# Mutations in a minibinder against a cyclic nucleotide-binding domain

The target, a cyclic nucleotide-binding domain-containing protein from Hyphomicrobiales, posed a problem of mixed chemistry. Its largely helical site placed leucines, phenylalanines and alanines among several arginines, so a binder had to cover nonpolar surface while accommodating charged groups that are costly to bury.

Target sequence: MGLHDEIDPAIRRLAAGETLFAAGDETRGFFEVRTGRVRLMRFGADGRETALFTAGPGERFAEASLFAARYHCDAIALSDAMVACFPRAACLARLNDDAPARFDLTADLARQVMMLRSRLTLRDIRSARERVLAFLVAEAGDDGRTVAFGGSLREIASAIGLTPEAFYRTLARLESEGAIERKAGRIALT

Starting 64-residue minibinder: MFDFFSLSKEESRRVYRFLKDEDDYLTRRYDKNGGFSGFSAQEAFVYLALKYAFENGLFEKLFA

All structures and binding effects were model predictions, and experiments might show otherwise.

At the start, binder helix 2 set Phe45 among target residues including Ala64, Phe67 and Leu109. Helix 1 lay along target Leu109 to Arg117, while helix 3 and the N-terminal loop covered target Phe103 and Thr106. Each design was made from, and compared with, the best so far, called the reference.

## L50I and Y52F

In terms of predicted binding, L50I with Y52F made the binder inferior to the reference. Binder Leu50 had grazed target Leu109 and Val113, and binder Tyr52 had rested against target Phe67 and Leu92. The variant had no reliable pose, and the effects of altered branching and a lost hydroxyl could not be separated.

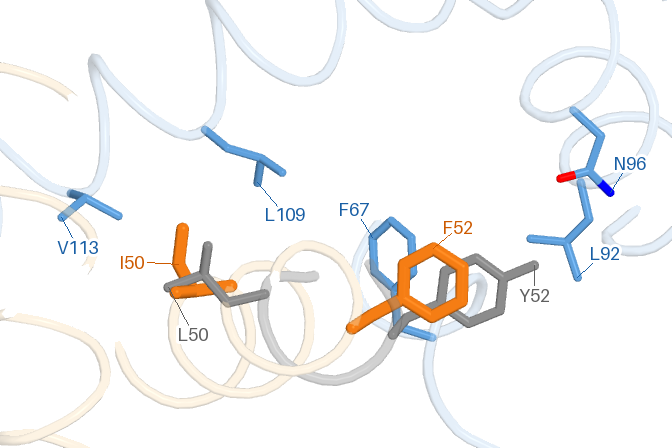
L50I and Y52F near target Phe67, Leu92, Leu109 and Val113, with old side chains gray, new ones orange and target residues blue. Throughout, dashed lines are the polar contacts of just the one model drawn; the text follows the consensus of the predictions, so the two can differ.

## D21E and A44I

When D21E and A44I were introduced, predicted binding improved, and this design became the reference. Binder Glu21, like the aspartate before it, only brushed target Arg117. Binder Ile44 reached target His72, whereas alanine had made no steady contact, and binder Phe4 lost target Phe103. The added nonpolar packing was a plausible source of the gain, although neither mutation was tested alone.

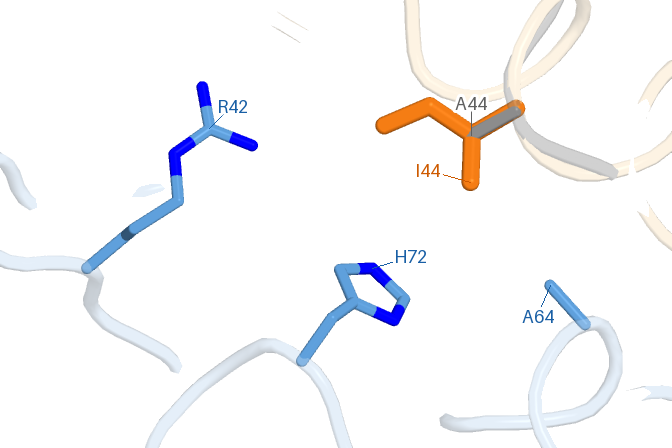
A44I with target Arg42, Ala64 and His72.

## A41I

For modelled binding, A41I was very harmful. Binder Ala41, in helix 2, had no consistent target partner, and the variant could not be placed with confidence. Lost contacts did not explain the result, though a rigid, branched, nonpolar side chain may have fitted poorly here.

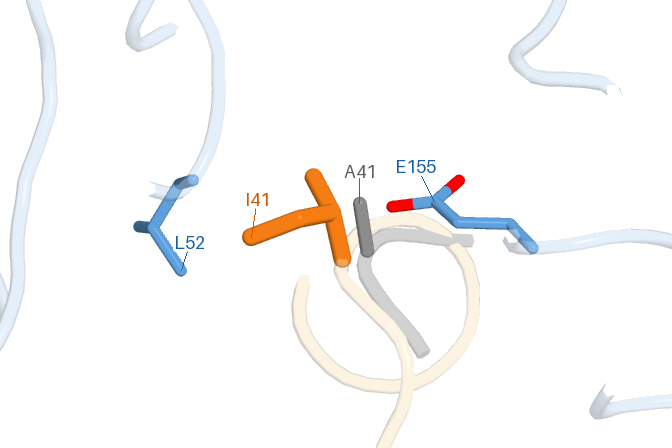
A41I laid onto the earlier pose, with target Leu52 and Glu155.

## Y25K

In silico, the Y25K variant's affinity declined relative to the reference. Binder Tyr25 in helix 1 had lain against target Leu120, whereas lysine put a positive charge near target Arg117. Lost packing and repulsion probably outweighed the contacts gained elsewhere, such as binder Phe2 with target Met114.

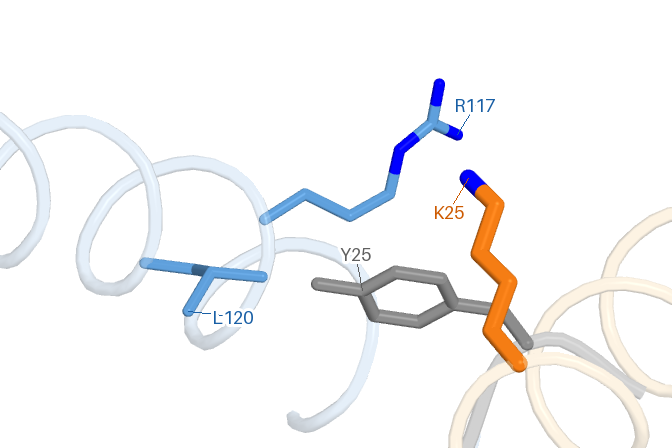
Y25K with target Arg117 and Leu120.

## M1W

M1W was modelled next, and it appeared to impair binding severely. The binder's Met1 had leaned on target Arg111, and no dependable pose emerged with tryptophan. A bulky indole may have been unable to follow the flexible methionine's path.

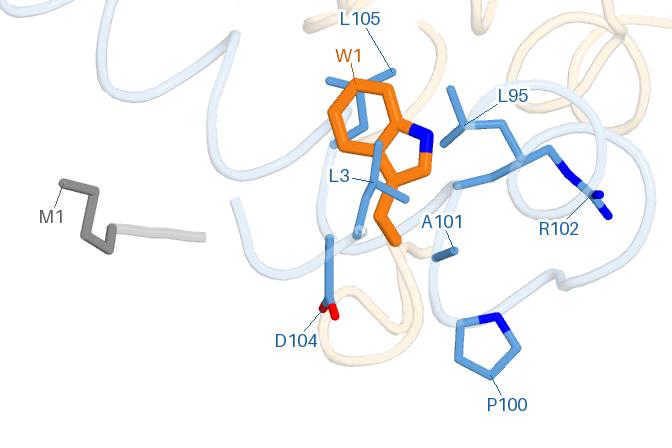
M1W laid onto the earlier pose, with target residues including Leu95, Pro100 and Arg102.

## F4W and Q42I

F4W with Q42I left the binder inferior to the reference in expected binding. Binder Phe4 had covered target Thr106, Ala107 and Ala110, while binder Gln42 had hydrogen-bonded to target Gln112 and touched Leu116. Isoleucine cannot form that bond, but the pose was uncertain and the larger ring could also have contributed.

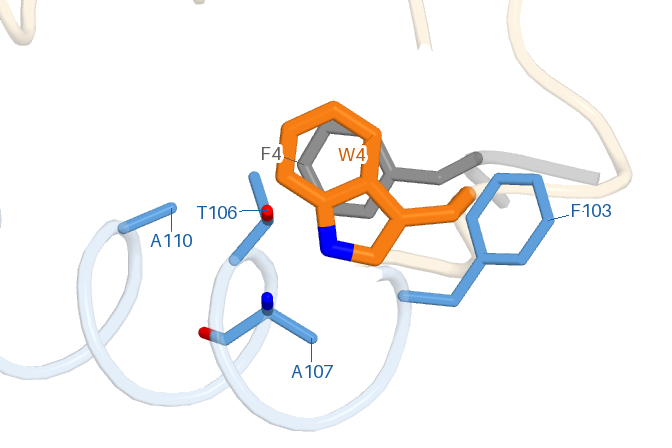
F4W with target Phe103, Thr106, Ala107 and Ala110.

## Y25F, A49L and F59M

With Y25F, A49L and F59M introduced, computed binding weakened greatly. Binder Tyr25 had contacted target Leu120, binder Ala49 target Phe67 and Leu109, and binder Phe59 target Thr106. Leucine may have crowded the space that alanine occupied, but there was neither a trustworthy pose nor a single mutant to confirm this.

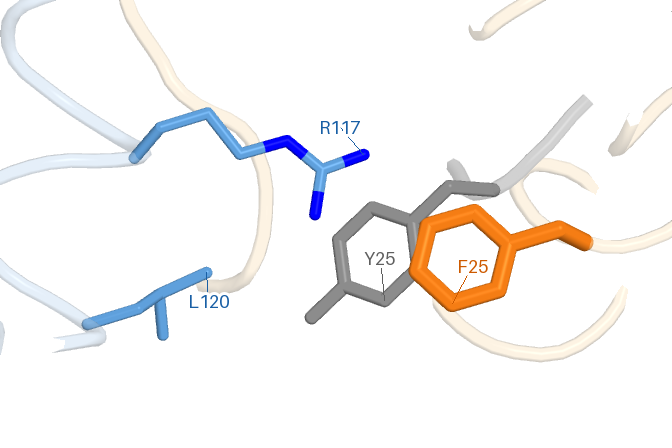
Y25F laid onto the earlier pose, with target Arg117 and Leu120.

## Y25D

For predicted binding, Y25D was harmful. Binder Asp25 gave up the packing against target Leu120, found no lasting partner, and the pose shifted. Since both charges had now fared worse here, loss of the ring's packing was a likelier common cause than repulsion.

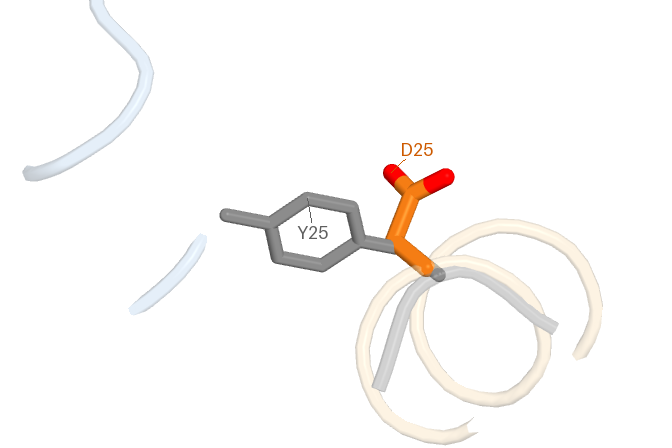
Y25D, with the old binder laid onto the new pose and no target residue close enough to draw.

## L62F

The L62F variant's computed affinity fell below that of the reference. Binder Leu62 in helix 3 had fitted against target Arg102, Phe103 and Thr106, and phenylalanine kept only the latter two. Although binder Phe59 gained target Leu109, the flat ring seemed a poorer match for this patch than leucine.

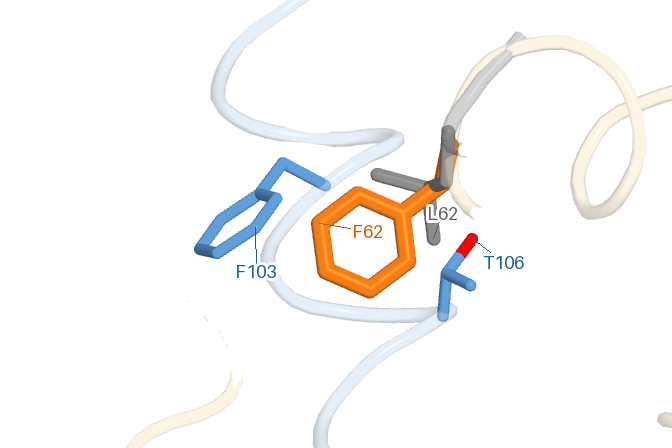
L62F with target Phe103 and Thr106, the old binder laid onto the new pose.

## F4K, F45K and L62R

Modelled together, F4K, F45K and L62R appeared to impair binding severely. Binder Phe45 had nestled among target Met1, Glu63, Ala64, Phe67, Leu109 and Gln112, and binder Phe4 and Leu62 had both met target Thr106. No credible pose remained, probably because charged groups resist being stripped of water on such largely nonpolar surfaces.

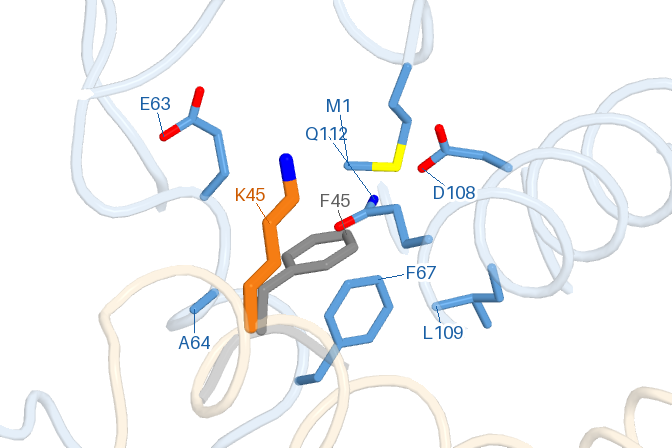
F45K laid onto the earlier pose, with target residues including Ala64, Phe67 and Leu109.

## L62Y

In terms of modelled binding, L62Y made the binder inferior to the reference. Like phenylalanine, binder Tyr62 retained target Phe103 and Thr106 but lost Arg102. The pose shifted, adding contacts around target Val113 and Met114 while separating binder Val46 from target Gln112 and binder Lys61 from target Arg102. This again suggested a preference for leucine's shape.

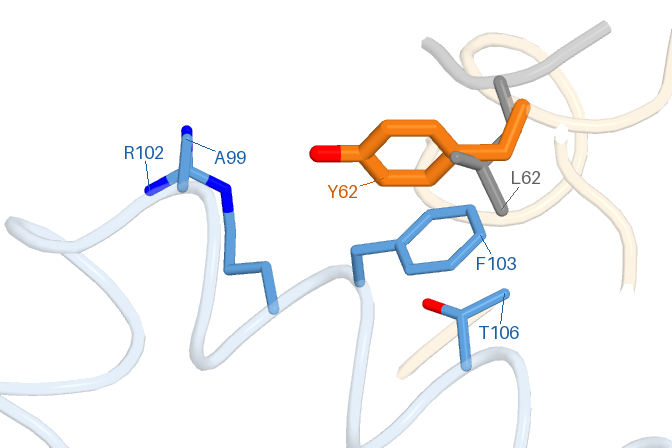
L62Y with target Ala99, Arg102, Phe103 and Thr106, the old binder laid onto the new pose.

## L19G and L62E

Introducing L19G and L62E weakened predicted binding sharply. Binder Leu19 had packed against target Leu109 and Ala110, and binder Leu62 against the patch around target Phe103. The variant's placement was unresolved. Glycine removes a side chain and tends to destabilize helices, while glutamate adds charge at a packing position, so either could have been responsible.

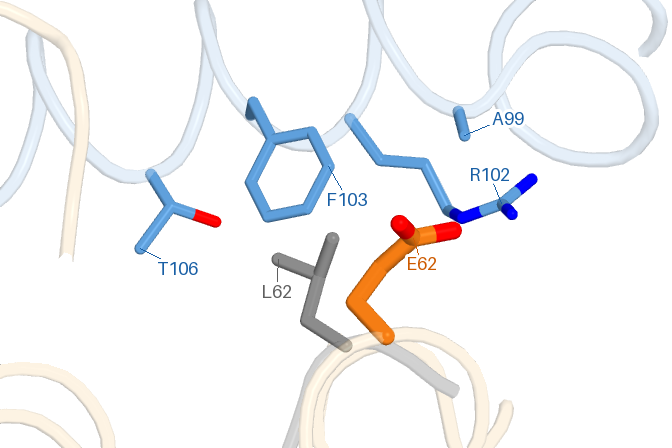
L62E laid onto the earlier pose, with target Arg102, Phe103 and Thr106.

## F4I, V15Y and E22Q

For computed binding, the combination of F4I, V15Y and E22Q was very harmful. Binder Phe4 had covered target Thr106, Ala107 and Ala110, binder Val15 had skimmed target Thr106, and binder Glu22 had touched target Val113 and formed a salt bridge with Arg117. Neutral glutamine cannot preserve that ion pair, but without a reliable pose or separate tests its share was unknown.

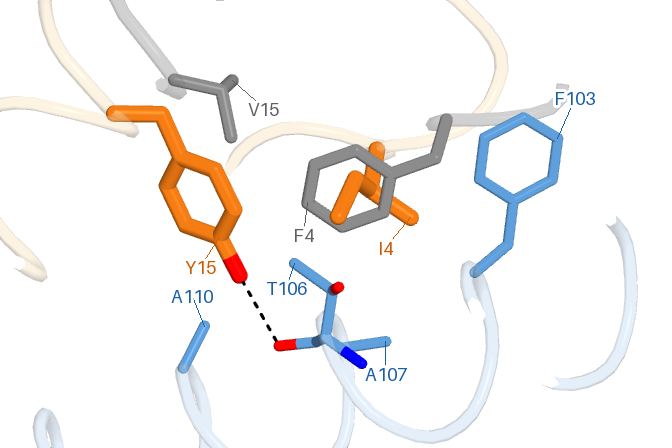
F4I and V15Y with target Phe103, Thr106, Ala107 and Ala110.

## I44F and K61H

In silico, affinity with I44F and K61H declined steeply. Binder Ile44 had contacted target His72, and binder Lys61 had lain against target Arg102 despite their like charges. Any relief of repulsion may have been outweighed by crowding or lost packing, though the structure was too uncertain to tell.

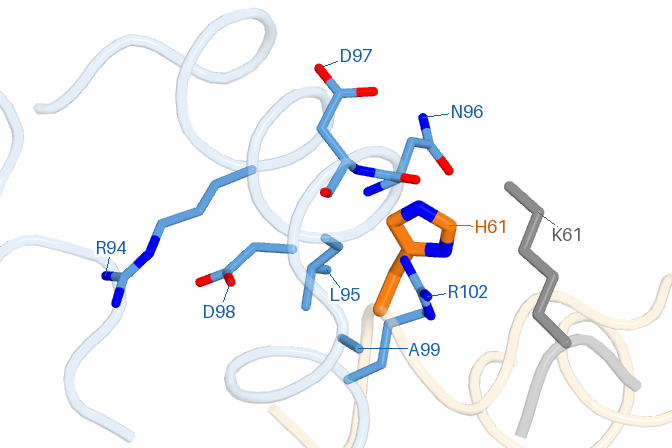
K61H laid onto the earlier pose, with target residues including Asn96, Asp98 and Arg102.

## V15W

V15W was modelled, and it appeared to enhance binding, so it joined D21E and A44I in the reference. Binder Val15 had scarcely reached target Thr106, whereas tryptophan settled on target Ala110, whose small side chain plausibly left room for a broad ring. Binder Phe2 also gained target Ala107, Ala110 and Arg111, while binder Leu62 lost target Arg102.

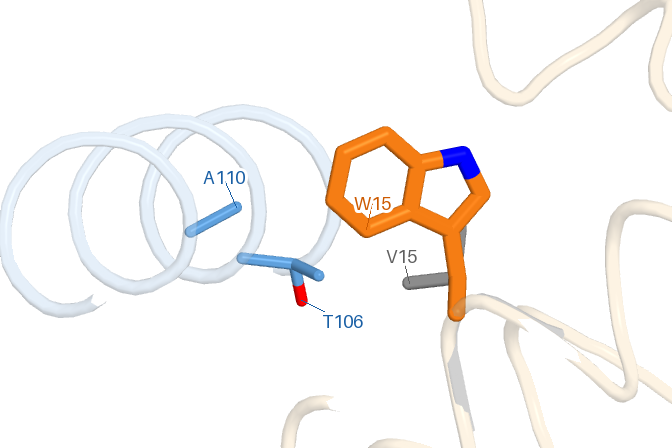
V15W with target Thr106 and Ala110.

## E21R, V46L and L62K

E21R, V46L and L62K made the binder far inferior to the reference in predicted binding. Binder Glu21 had been near target Arg117, binder Val46 against target Gln112 and Leu116, and binder Leu62 against target Phe103 and Thr106. No convincing pose was found. Positive charge facing an arginine-rich helix was one possible cause, and extra bulk at position 46 another.

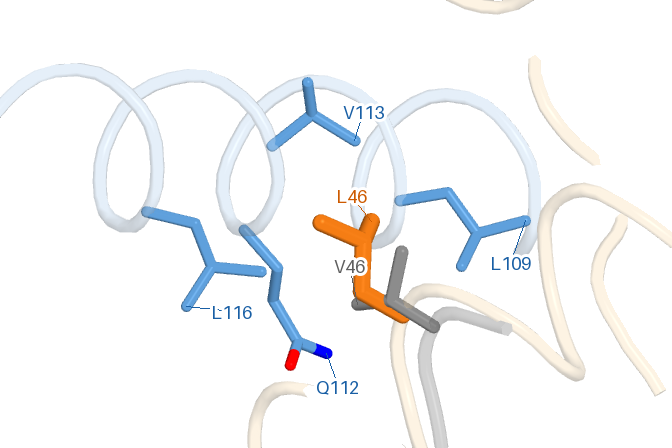
V46L laid onto the earlier pose, with target Leu109, Gln112, Val113 and Leu116.

## F4I

For expected binding, F4I alone was harmful. Binder Ile4 kept target Phe103 and Thr106 but no longer reached Ala107. Binder Phe2 also lost target Arg111, although binder Leu62 regained target Arg102. The phenyl ring apparently spanned this helical face better than the smaller, branched chain.

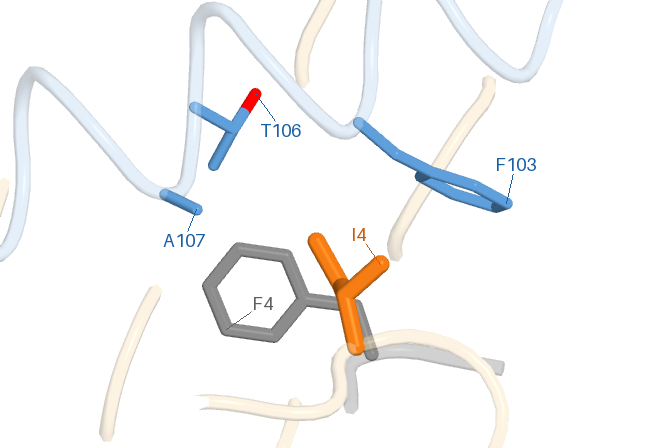
F4I with target Phe103, Thr106 and Ala107.

## F18L, A41E and A53F

Computed affinity with F18L, A41E and A53F improved greatly over the reference, and all three were kept. Binder Leu18 retained target Met114 and exchanged Val113 for Arg117. Neither alanine had made steady contact, but binder Glu41 now formed a salt bridge with target Arg42, hydrogen-bonded to His72 and touched Leu52, while binder Phe53 packed against target Leu95, Leu105 and Leu109. Binder Phe5 and Tyr52 gained target Pro100 and Leu95, respectively.

The polar partners suggested why glutamate could suit position 41 when isoleucine had not, but the gain could not be assigned to any one mutation.

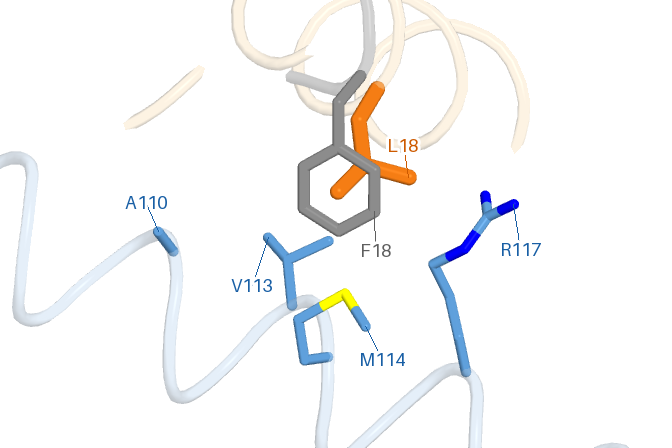
F18L with target Ala110, Val113, Met114 and Arg117.

## F18L, A41E and A53F combined with V15W, D21E and A44I

The best design overall carried these six mutations. It had a confidently modelled interface and was predicted to bind far better than the starting minibinder.

Final sequence: MFDFFSLSKEESRRWYRLLKEEDDYLTRRYDKNGGFSGFSEQEIFVYLALKYFFENGLFEKLFA

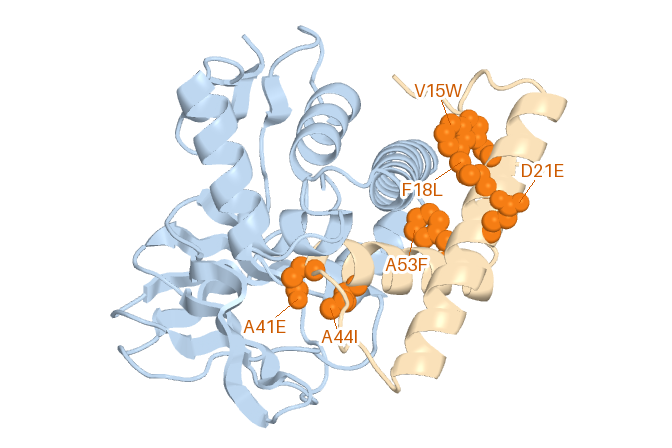
The final complex, with the target pale blue, the binder pale orange and side chains that differ from the start as orange spheres.

The predictions favored a nonpolar core on binder helix 2, with Phe45, Ala49, Tyr52 and Phe53 covering target Phe67 and the nearby leucines, and binder Val46 against target Leu116. Around this core, single mutations supported phenylalanine at binder position 4, tryptophan at 15, tyrosine at 25 and leucine at 62. Every improved design enlarged a side chain that had made little or no contact, although A41I showed that bulk alone was insufficient.

Opposite the target's arginines, the favored design used acids: binder Glu21 and Glu22 paired with target Arg117, and binder Glu41 with target Arg42, which also bonded to the backbone of binder Phe36 and Phe39. Binder Gln42 supplied hydrogen bonds to target Gln112 and Arg119, and binder Ile44 covered target His72.

The predictions disfavored lysine or aspartate at binder position 25, aromatic rings at 62, isoleucine at 4 or 41, and tryptophan at 1. Less directly, because the mutations came in groups, they argued against charges at 4, 45 or 62, larger side chains at 44, 46 or 49, and removal of the acid at 22.